# Mutating a nanobody against a CENP-V/GFA domain-containing protein

The target is a CENP-V/GFA domain-containing protein from leotiomyceta: MSQKPSSPPTTVTGSCLCQAVKYTVSGSPRGTVLCHCSNCQKTTGSAFANNLRVLKSKLTILSGEDKIKCHKDSNTKSGIELSRYFCGDCGSPVYLTNPEFQGLVVLYTGCIDTDAKHERPRGEMFGENTRKWFAGVEGASKL

The starting nanobody, numbered sequentially like the target, is: QVQLQESGGGLVQPGGSLRLSCAASGTDDYVDPDGWYRQAPGKERELVASIIFLVGIKYAESVEGRFTISRDNVKNTLYLQMNSLKPEDTAMYYCRDELLRSWGQGTQVTVSS

Folding the sequences together gives this model.
Amino acid sequence: MSQKPSSPPTTVTGSCLCQAVKYTVSGSPRGTVLCHCSNCQKTTGSAFANNLRVLKSKLTILSGEDKIKCHKDSNTKSGIELSRYFCGDCGSPVYLTNPEFQGLVVLYTGCIDTDAKHERPRGEMFGENTRKWFAGVEGASKL
Amino acid sequence: QVQLQESGGGLVQPGGSLRLSCAASGTDDYVDPDGWYRQAPGKERELVASIIFLVGIKYAESVEGRFTISRDNVKNTLYLQMNSLKPEDTAMYYCRDELLRSWGQGTQVTVSS
Repeated sequence: MSQKPSSPPTTVTGSCLCQAVKYTVSGSPRGTVLCHCSNCQKTTGSAFANNLRVLKSKLTILSGEDKIKCHKDSNTKSGIELSRYFCGDCGSPVYLTNPEFQGLVVLYTGCIDTDAKHERPRGEMFGENTRKWFAGVEGASKL
Repeated sequence: QVQLQESGGGLVQPGGSLRLSCAASGTDDYVDPDGWYRQAPGKERELVASIIFLVGIKYAESVEGRFTISRDNVKNTLYLQMNSLKPEDTAMYYCRDELLRSWGQGTQVTVSS
């Protein structure tokens, strides 16, 4: 009944709808945050995005990097231009980057395949844009 | 588990300046401190400043214009530049990762003549 004394290096695996883009994340992810801003609603085609912030150095694109396309989103409240990455073959939103947060990547959790997809979001952003039929996530911090 | 470590506190005269730092240590690579709080003796812990991904920066009214929060995203280190310090700023200062609800150990700031 022996276990490795160190933590496993990979806790997240994800893929786009068509499976062309695949990735892993190593280490212990910090948890997820719902974003209710209109750009996240449009990007995901949903009531919100659920976002996982990871260190760029911990993200590995296993396949399909040549399929990933980028949309530069300059229409943000802060005026900061975000880079939103998606699979060019199937349209799945994969991740985004923010130049004010260099070294970090935000994964859209809709592409996560492992048990991390079941983690309760720990926070919510832009709660004023929450759909009227959604009560929010119990216990989540209001960021 | 999660370990946040503040530094840069100390004793300073009114009108002086201090710069606080908060770094994550230990085995958790995803700890990301994003807020400074303070607690004076006999008082509740209060938010001083926060810097939240995509939300932006917020300051307590009592420190706005005097304090500046910033971060080094590569080192994952949070800073608080405190200028024009007043005796009312005397407190233990804590950094926090709001998402993980984690606190640092605190660093004492004392402003007195």

Every structure and every effect on binding described here comes from computation, not from experiment.

1. We begin with Phe53Trp, Leu54Asn and Asp97Lys. In the binder's CDR2 loop, Phe53 rests against target Leu96, Asn98, Phe101 and Val106, and Leu54 against target Leu82 and Met125. Asp97, in CDR3, has no stable partner. Predicted affinity decreases, so the starting design remains our baseline. The tryptophan keeps the old contacts, but the asparagine only grazes the target, suggesting that a polar group suits this greasy patch poorly.

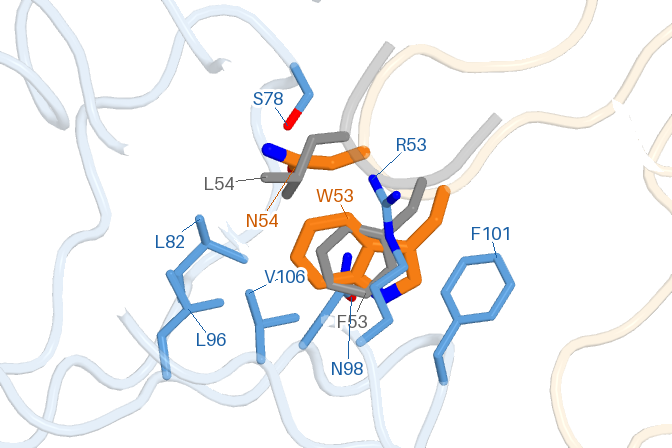
Phe53Trp and Leu54Asn, with old side chains in gray, new ones in orange, and target residues including Leu82, Leu96 and Phe101 in blue. Only one of the repeated predictions is pictured each time, with dashes for its possible hydrogen bonds; a bond that most other predictions lack is treated as absent in the text.

2. Next come Asp28Ser, Leu99Ile and Arg101Leu. Binder Asp28 makes no lasting contact, Leu99 touches target Val33 and Arg122, and Arg101 hydrogen-bonds to target Ser141 and the Gly139 backbone. The candidate scores level with the baseline and is set aside. Position 101 loses its hydrogen bonds, while the isoleucine meets target Gly31, Val33 and Arg53, so losses and gains may cancel.

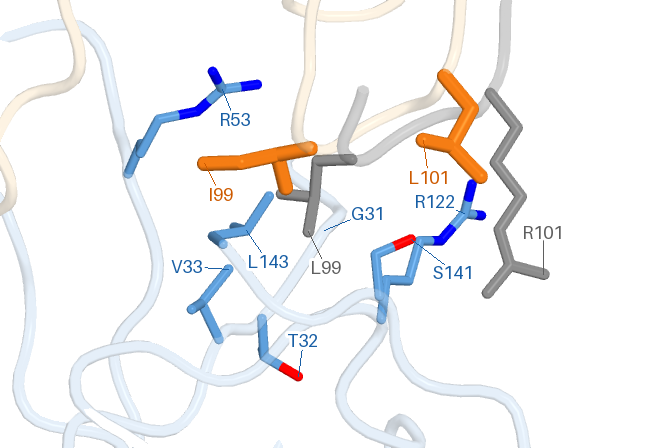
Leu99Ile and Arg101Leu with target Val33, Arg53 and Ser141.

3. Asp29Gln changes a CDR1 residue that forms a salt bridge with target Lys58. Predicted affinity is essentially unchanged, and Asp29 stays. The glutamine lies against target Ser28 and Arg30 and hydrogen-bonds to the Ser28 backbone, perhaps compensating for the bridge.

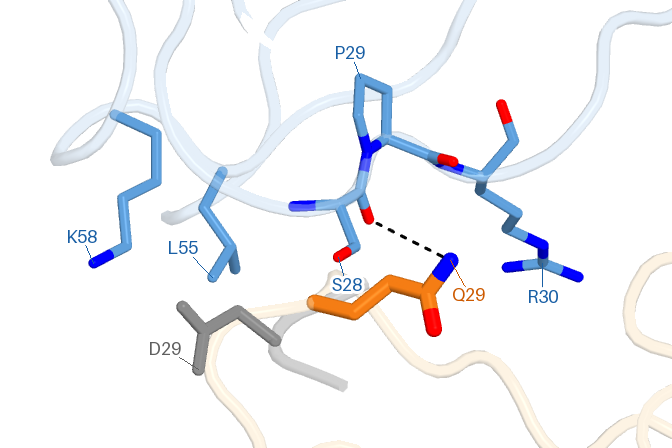
Asp29Gln with target Ser28, Arg30 and Lys58.

4. Leu99Arg replaces the CDR3 leucine beside target Val33 and Arg122. The calculation favors it, and it joins the baseline. The arginine lies along target Gly31, Val33 and Arg53 and hydrogen-bonds to the Arg30 backbone. That bond plausibly outweighs repulsion from the nearby positive charge of Arg53.

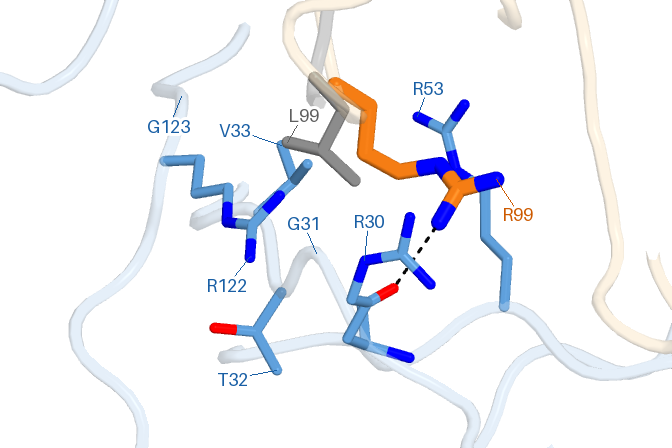
Leu99Arg with target Arg30, Val33 and Arg53.

5. Now we pair Leu54Phe with Leu100Gly. Binder Leu54 currently touches target Met125 and Phe126, while Leu100 touches target Arg30 and bonds through its backbone to Arg122. Predicted affinity decreases sharply, and neither mutation is kept. The ring adds target Leu82 and Leu96, but the glycine loses contact and the binder shifts its pose. A more flexible CDR3 could be responsible, although the two effects are not separated.

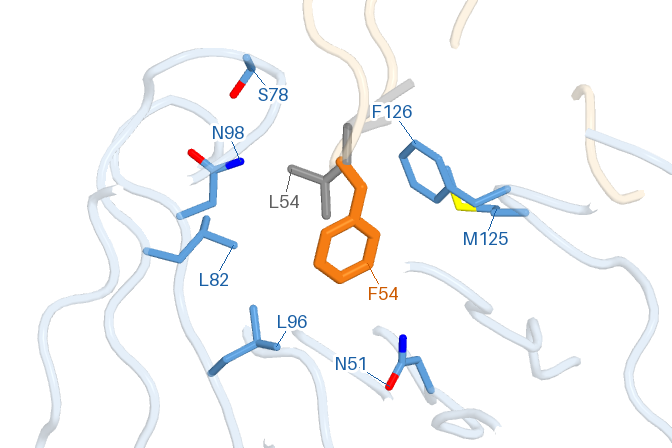
Leu54Phe with target Leu82, Leu96, Met125 and Phe126.

6. This candidate carries Pro33Ile, Lys58Asn and Arg99Leu. Binder Pro33 has no regular partner, the binder's own Lys58 brushes target Leu143, and Arg99 bonds to the target's Arg30 backbone. It scores above the baseline and replaces it. Leu99 returns to target Val33 and Arg122, and binder Asp29 regains its bridge to target Lys58. Ile33 and Asn58, now the only differences from the start, make no persistent contact, so their combined benefit is probably indirect, perhaps through loop shape.

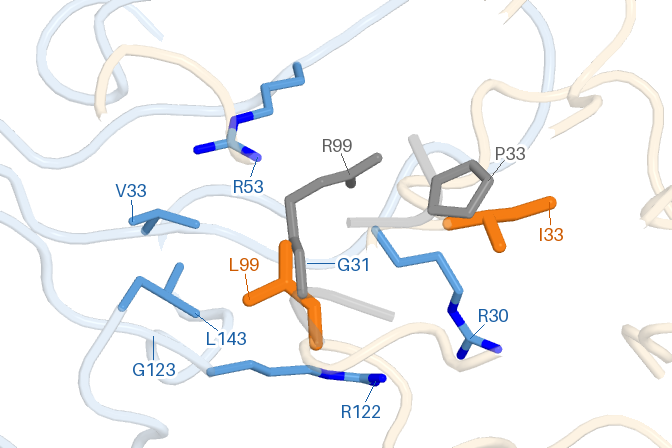
Arg99Leu and Pro33Ile with target Val33, Arg53 and Arg122.

7. Consider Phe53Trp, Leu54Phe and Arg101Lys. Binder Phe53 touches target Arg53, Asn98, Phe101, Leu104 and Val106; Leu54 touches target Leu82, Met125 and Phe126; and Arg101 bonds to target Gly139 and Ser141. The calculation shows no real preference, so the baseline stands. The new phenylalanine takes over Asn98 and Val106 from position 53, and the lysine keeps the Ser141 bond. The larger rings seem mostly to redistribute contact.

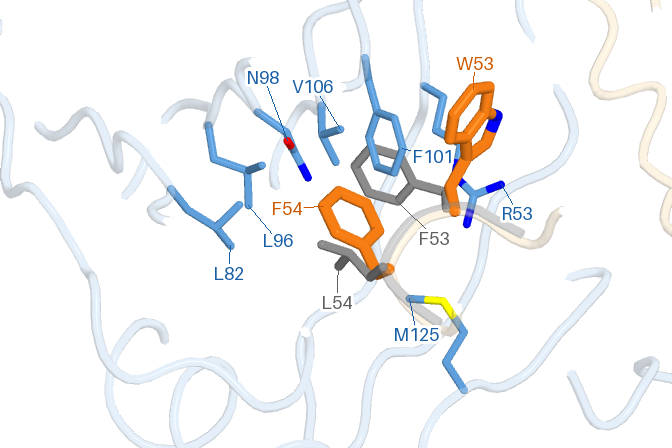
Phe53Trp and Leu54Phe with target Asn98, Phe101 and Val106.

8. Asp29Leu, Phe53Gln and Val55Met come together. Binder Asp29 bonds to target Lys58 and the Ser28 backbone, Phe53 occupies the patch around target Phe101, and Val55 skims target Met125 and Leu143. The set is computed to be strongly unfavorable and is dropped. The methionine gains contact with target Met125, Phe126 and Leu143, but this apparently cannot repay the loss of the polar bonds at 29 and the aromatic ring at 53.

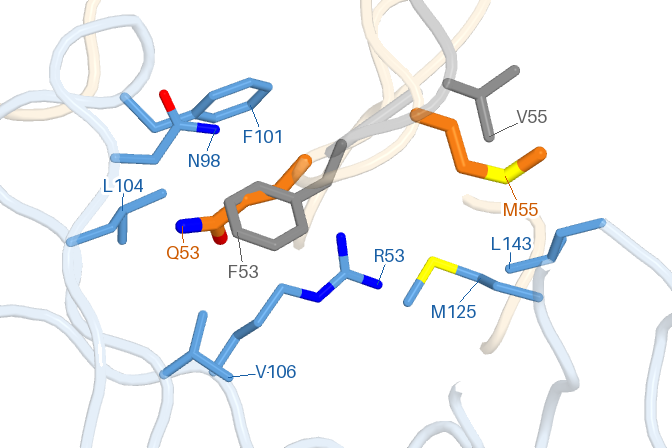
Phe53Gln and Val55Met with target Phe101, Met125 and Leu143.

9. We turn to Ile52Tyr, Phe53Met and Arg101Leu. Binder Ile52 just reaches target Phe101 and Leu143, Phe53 covers the Phe101 patch, and Arg101 bonds to target Gly139 and Ser141. The candidate scores below the baseline and goes no further. The tyrosine settles against Leu143, but the methionine misses target Arg53 and Leu104, and the leucine side chain cannot hydrogen-bond. Either loss could contribute.

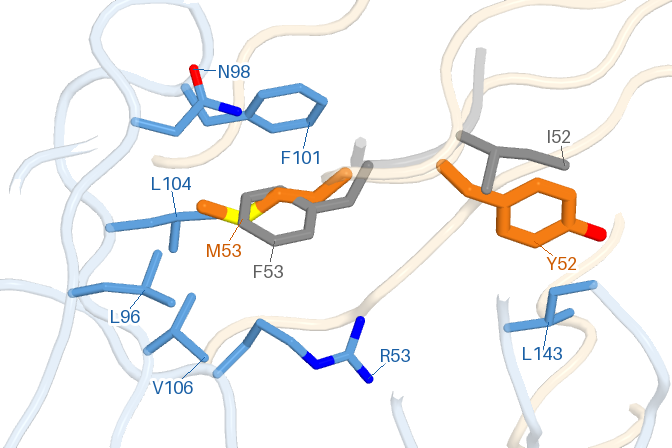
Phe53Met and Ile52Tyr with target Phe101, Leu104 and Leu143.

10. Ile52Phe and Arg101Lys alter the isoleucine loosely touching target Phe101 and Leu143 and the arginine bonded to target Gly139 and Ser141. Predicted affinity increases, and both enter the baseline. The ring spans target Val33, Met125 and Leu143, the lysine holds Ser141, and binder Ile51, Phe53 and Val55 all gain contacts. Fuller coverage of the nonpolar surface is the likely reason, though neither mutation is tested alone.

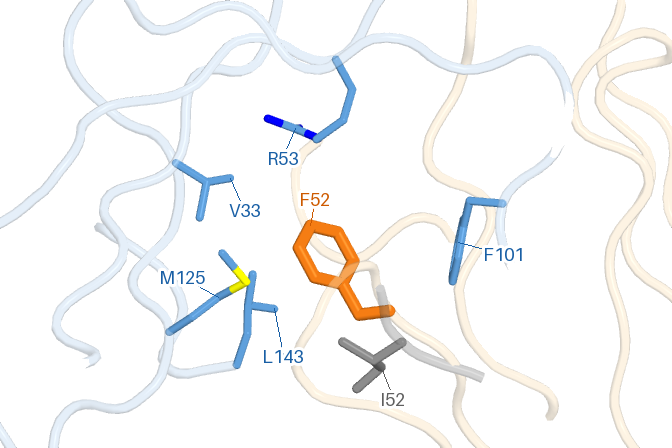
Ile52Phe with target Val33, Met125 and Leu143.

11. Leu54Ser changes the leucine lying against target Leu82, Met125 and Phe126. It is predicted to destabilize the complex, so leucine stays. The serine retains only Met125, and binder Phe52 loses target Val33 and Met125. A bulky hydrophobic group here probably helps seat the whole loop.

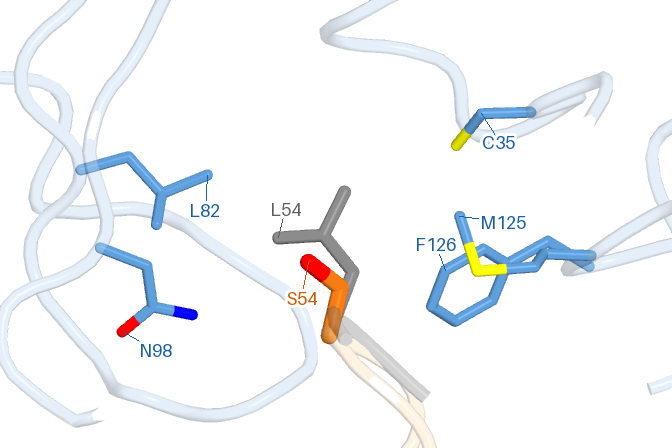
Leu54Ser with target Leu82, Met125 and Phe126.

12. Asp28Leu replaces an aspartate that, in this baseline, forms a salt bridge with target Lys58. The calculation strongly disfavors it, and it is discarded. The leucine only brushes target Ser28 and Arg30. Binder Asp29 also loses its bridge, and Phe52 loses target Val33 and Met125, suggesting that this polar attachment helps position more than CDR1.

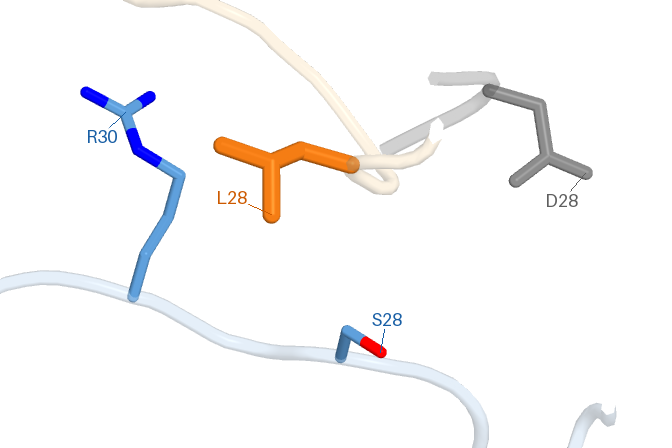
Asp28Leu with target Ser28 and Arg30, the old binder overlaid on the new pose.

13. Leu100Ile alters a CDR3 residue in light contact with target Arg122. Predicted affinity holds steady, and we keep the leucine. The isoleucine touches Arg122 just as lightly, so side-chain branching seems to matter little here.

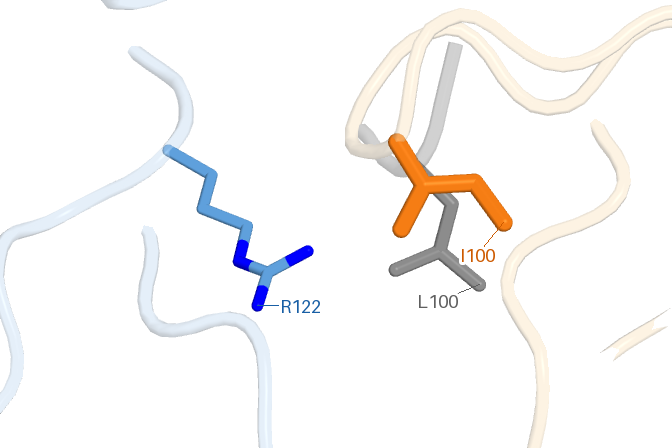
Leu100Ile with target Arg122.

14. Here we have Phe52Ile, Phe53Trp and Lys101Arg. Binder Phe52 spans target Val33, Met125 and Leu143, Phe53 sits on the target's Phe101 patch, and Lys101 bonds to target Ser141. The combination is computed to be unfavorable and is not adopted. The tryptophan and arginine both add contacts, yet the isoleucine keeps only a faint touch on Leu143. Extra contacts elsewhere apparently do not replace the ring at 52.

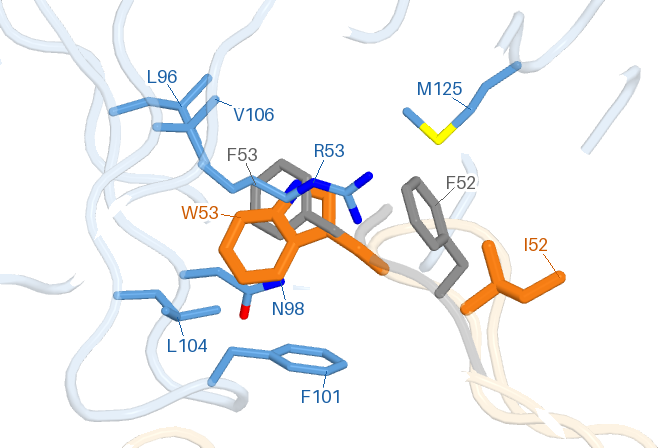
Phe53Trp and Phe52Ile with target Phe101, Leu104 and Met125.

15. Take Asp28Thr, Leu99Val and Leu100Asn. Binder Asp28 pairs with target Lys58, Leu99 touches target Val33, Arg122 and Leu143, and Leu100 grazes Arg122. The candidate scores about even with the baseline, which stays. The threonine hydrogen-bonds to Lys58, the valine meets target Gly31 and Arg122, and the asparagine bonds to Arg122. A neutral polar group may therefore stand in for the charge at 28.

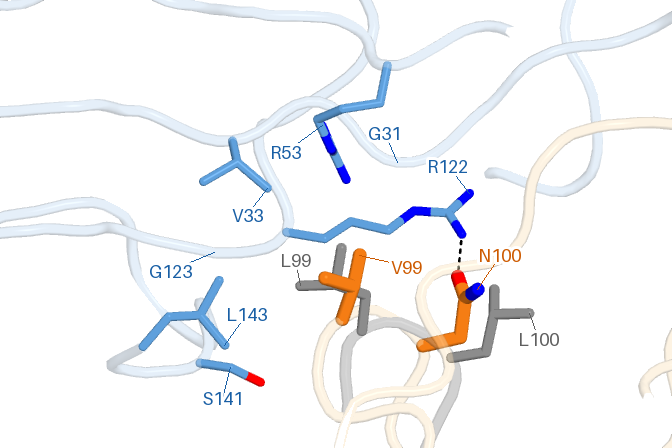
Leu99Val and Leu100Asn with target Gly31, Val33 and Arg122.

16. Asp28Ala, Tyr30Leu and Phe53Leu span two loops. Binder Asp28 bridges to target Lys58, Tyr30 lies on target Arg53, Leu55 and Leu104, and Phe53 covers the target's Phe101 patch. Predicted affinity decreases greatly, and none is retained. Both leucines keep many of the rings' partners, but the bridges to Lys58 vanish and binder Phe52 loosens. The resemblance to Asp28Leu points toward position 28, though the missing rings may also matter.

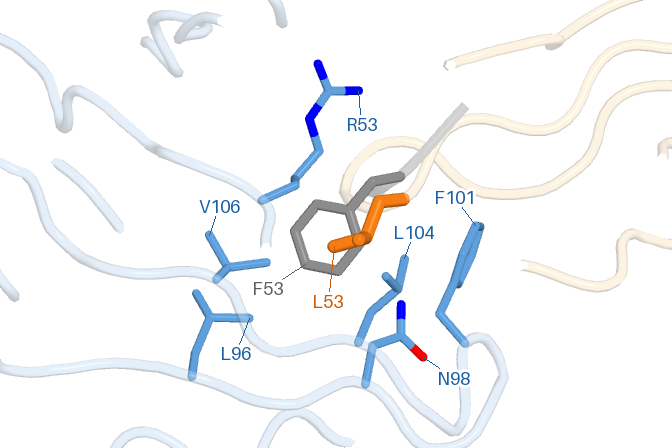
Phe53Leu with target Arg53, Phe101 and Val106.

17. Asp28Asn and Asp29Gly change both partners of target Lys58; Asp29 also touches target Gly27 and bonds to the Ser28 backbone. The pair scores far below the baseline and is rejected. The asparagine makes only glancing contacts, the glycine has no stable ones, and binder Phe52 again loses target Val33 and Met125. With neither acid present, CDR1 probably lacks its anchor.

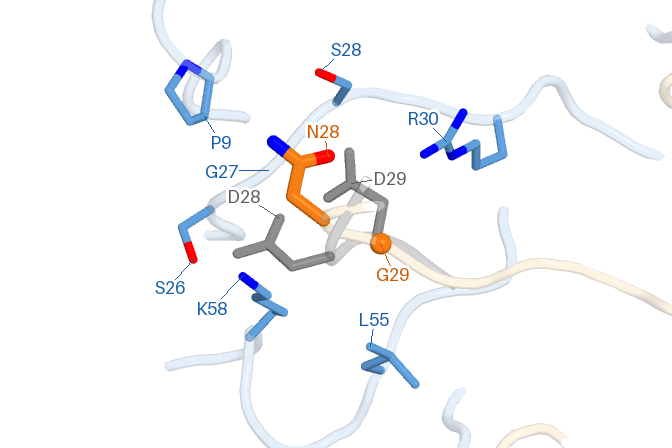
Asp29Gly and Asp28Asn with target Gly27, Ser28 and Lys58.

18. Phe52His and Leu54Ile replace the ring on target Val33, Met125 and Leu143 and the leucine on target Leu82, Met125 and Phe126. They are disfavored by the calculation, leaving the baseline unchanged. The histidine keeps only Leu143, and the isoleucine misses Leu82. A more polar ring and a differently branched chain likely fit this surface less well.

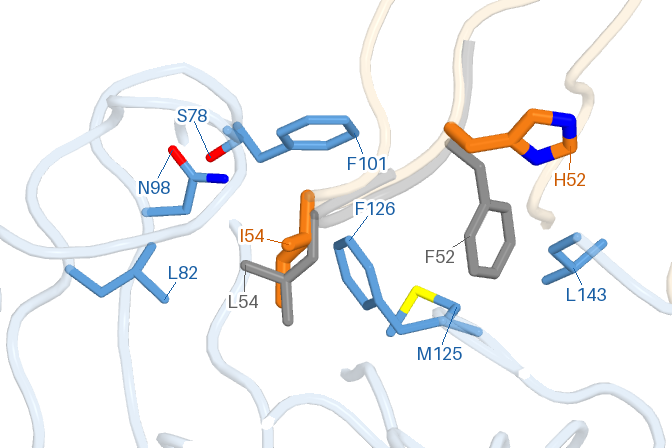
Leu54Ile and Phe52His with target Leu82, Met125 and Leu143.

The best design overall is candidate 10, which carries Pro33Ile, Ile52Phe, Lys58Asn and Arg101Lys and has a predicted affinity far above the start: QVQLQESGGGLVQPGGSLRLSCAASGTDDYVDIDGWYRQAPGKERELVASIFFLVGINYAESVEGRFTISRDNVKNTLYLQMNSLKPEDTAMYYCRDELLKSWGQGTQVTVSS

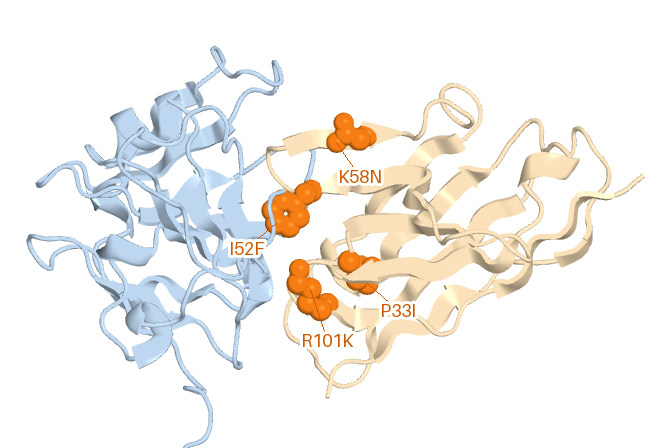
The final complex, with the target in pale blue, the binder in pale orange and side chains that differ from the start as orange spheres.

What does this target want from a binder? The predictions favor a hydrophobic CDR2, with Phe52 across target Val33, Met125 and Leu143, Phe53 against target Leu96, Phe101 and Val106, and Leu54 against target Leu82, Met125 and Phe126. Candidates with polar replacements here score lower, while those with larger rings show no gain.

In CDR1, the predictions favor Asp28 and Asp29 facing target Lys58, with binder Tyr30 and Asp32 engaging target Arg53. One of the acids at 28 and 29 can give way to a polar residue, but every candidate that puts a nonpolar residue there or removes both acids scores far lower.

CDR3 appears more tolerant. The favored design places binder Glu98 and Lys101 at target Ser141 and Leu99 beside target Val33, and glycine at 100 deserves caution. Binder Ile33 and Asn58 are favored as a pair despite making no lasting contact. Above all, the predictions favor keeping the polar hold on target Lys58 and the hydrophobic fit of CDR2 together.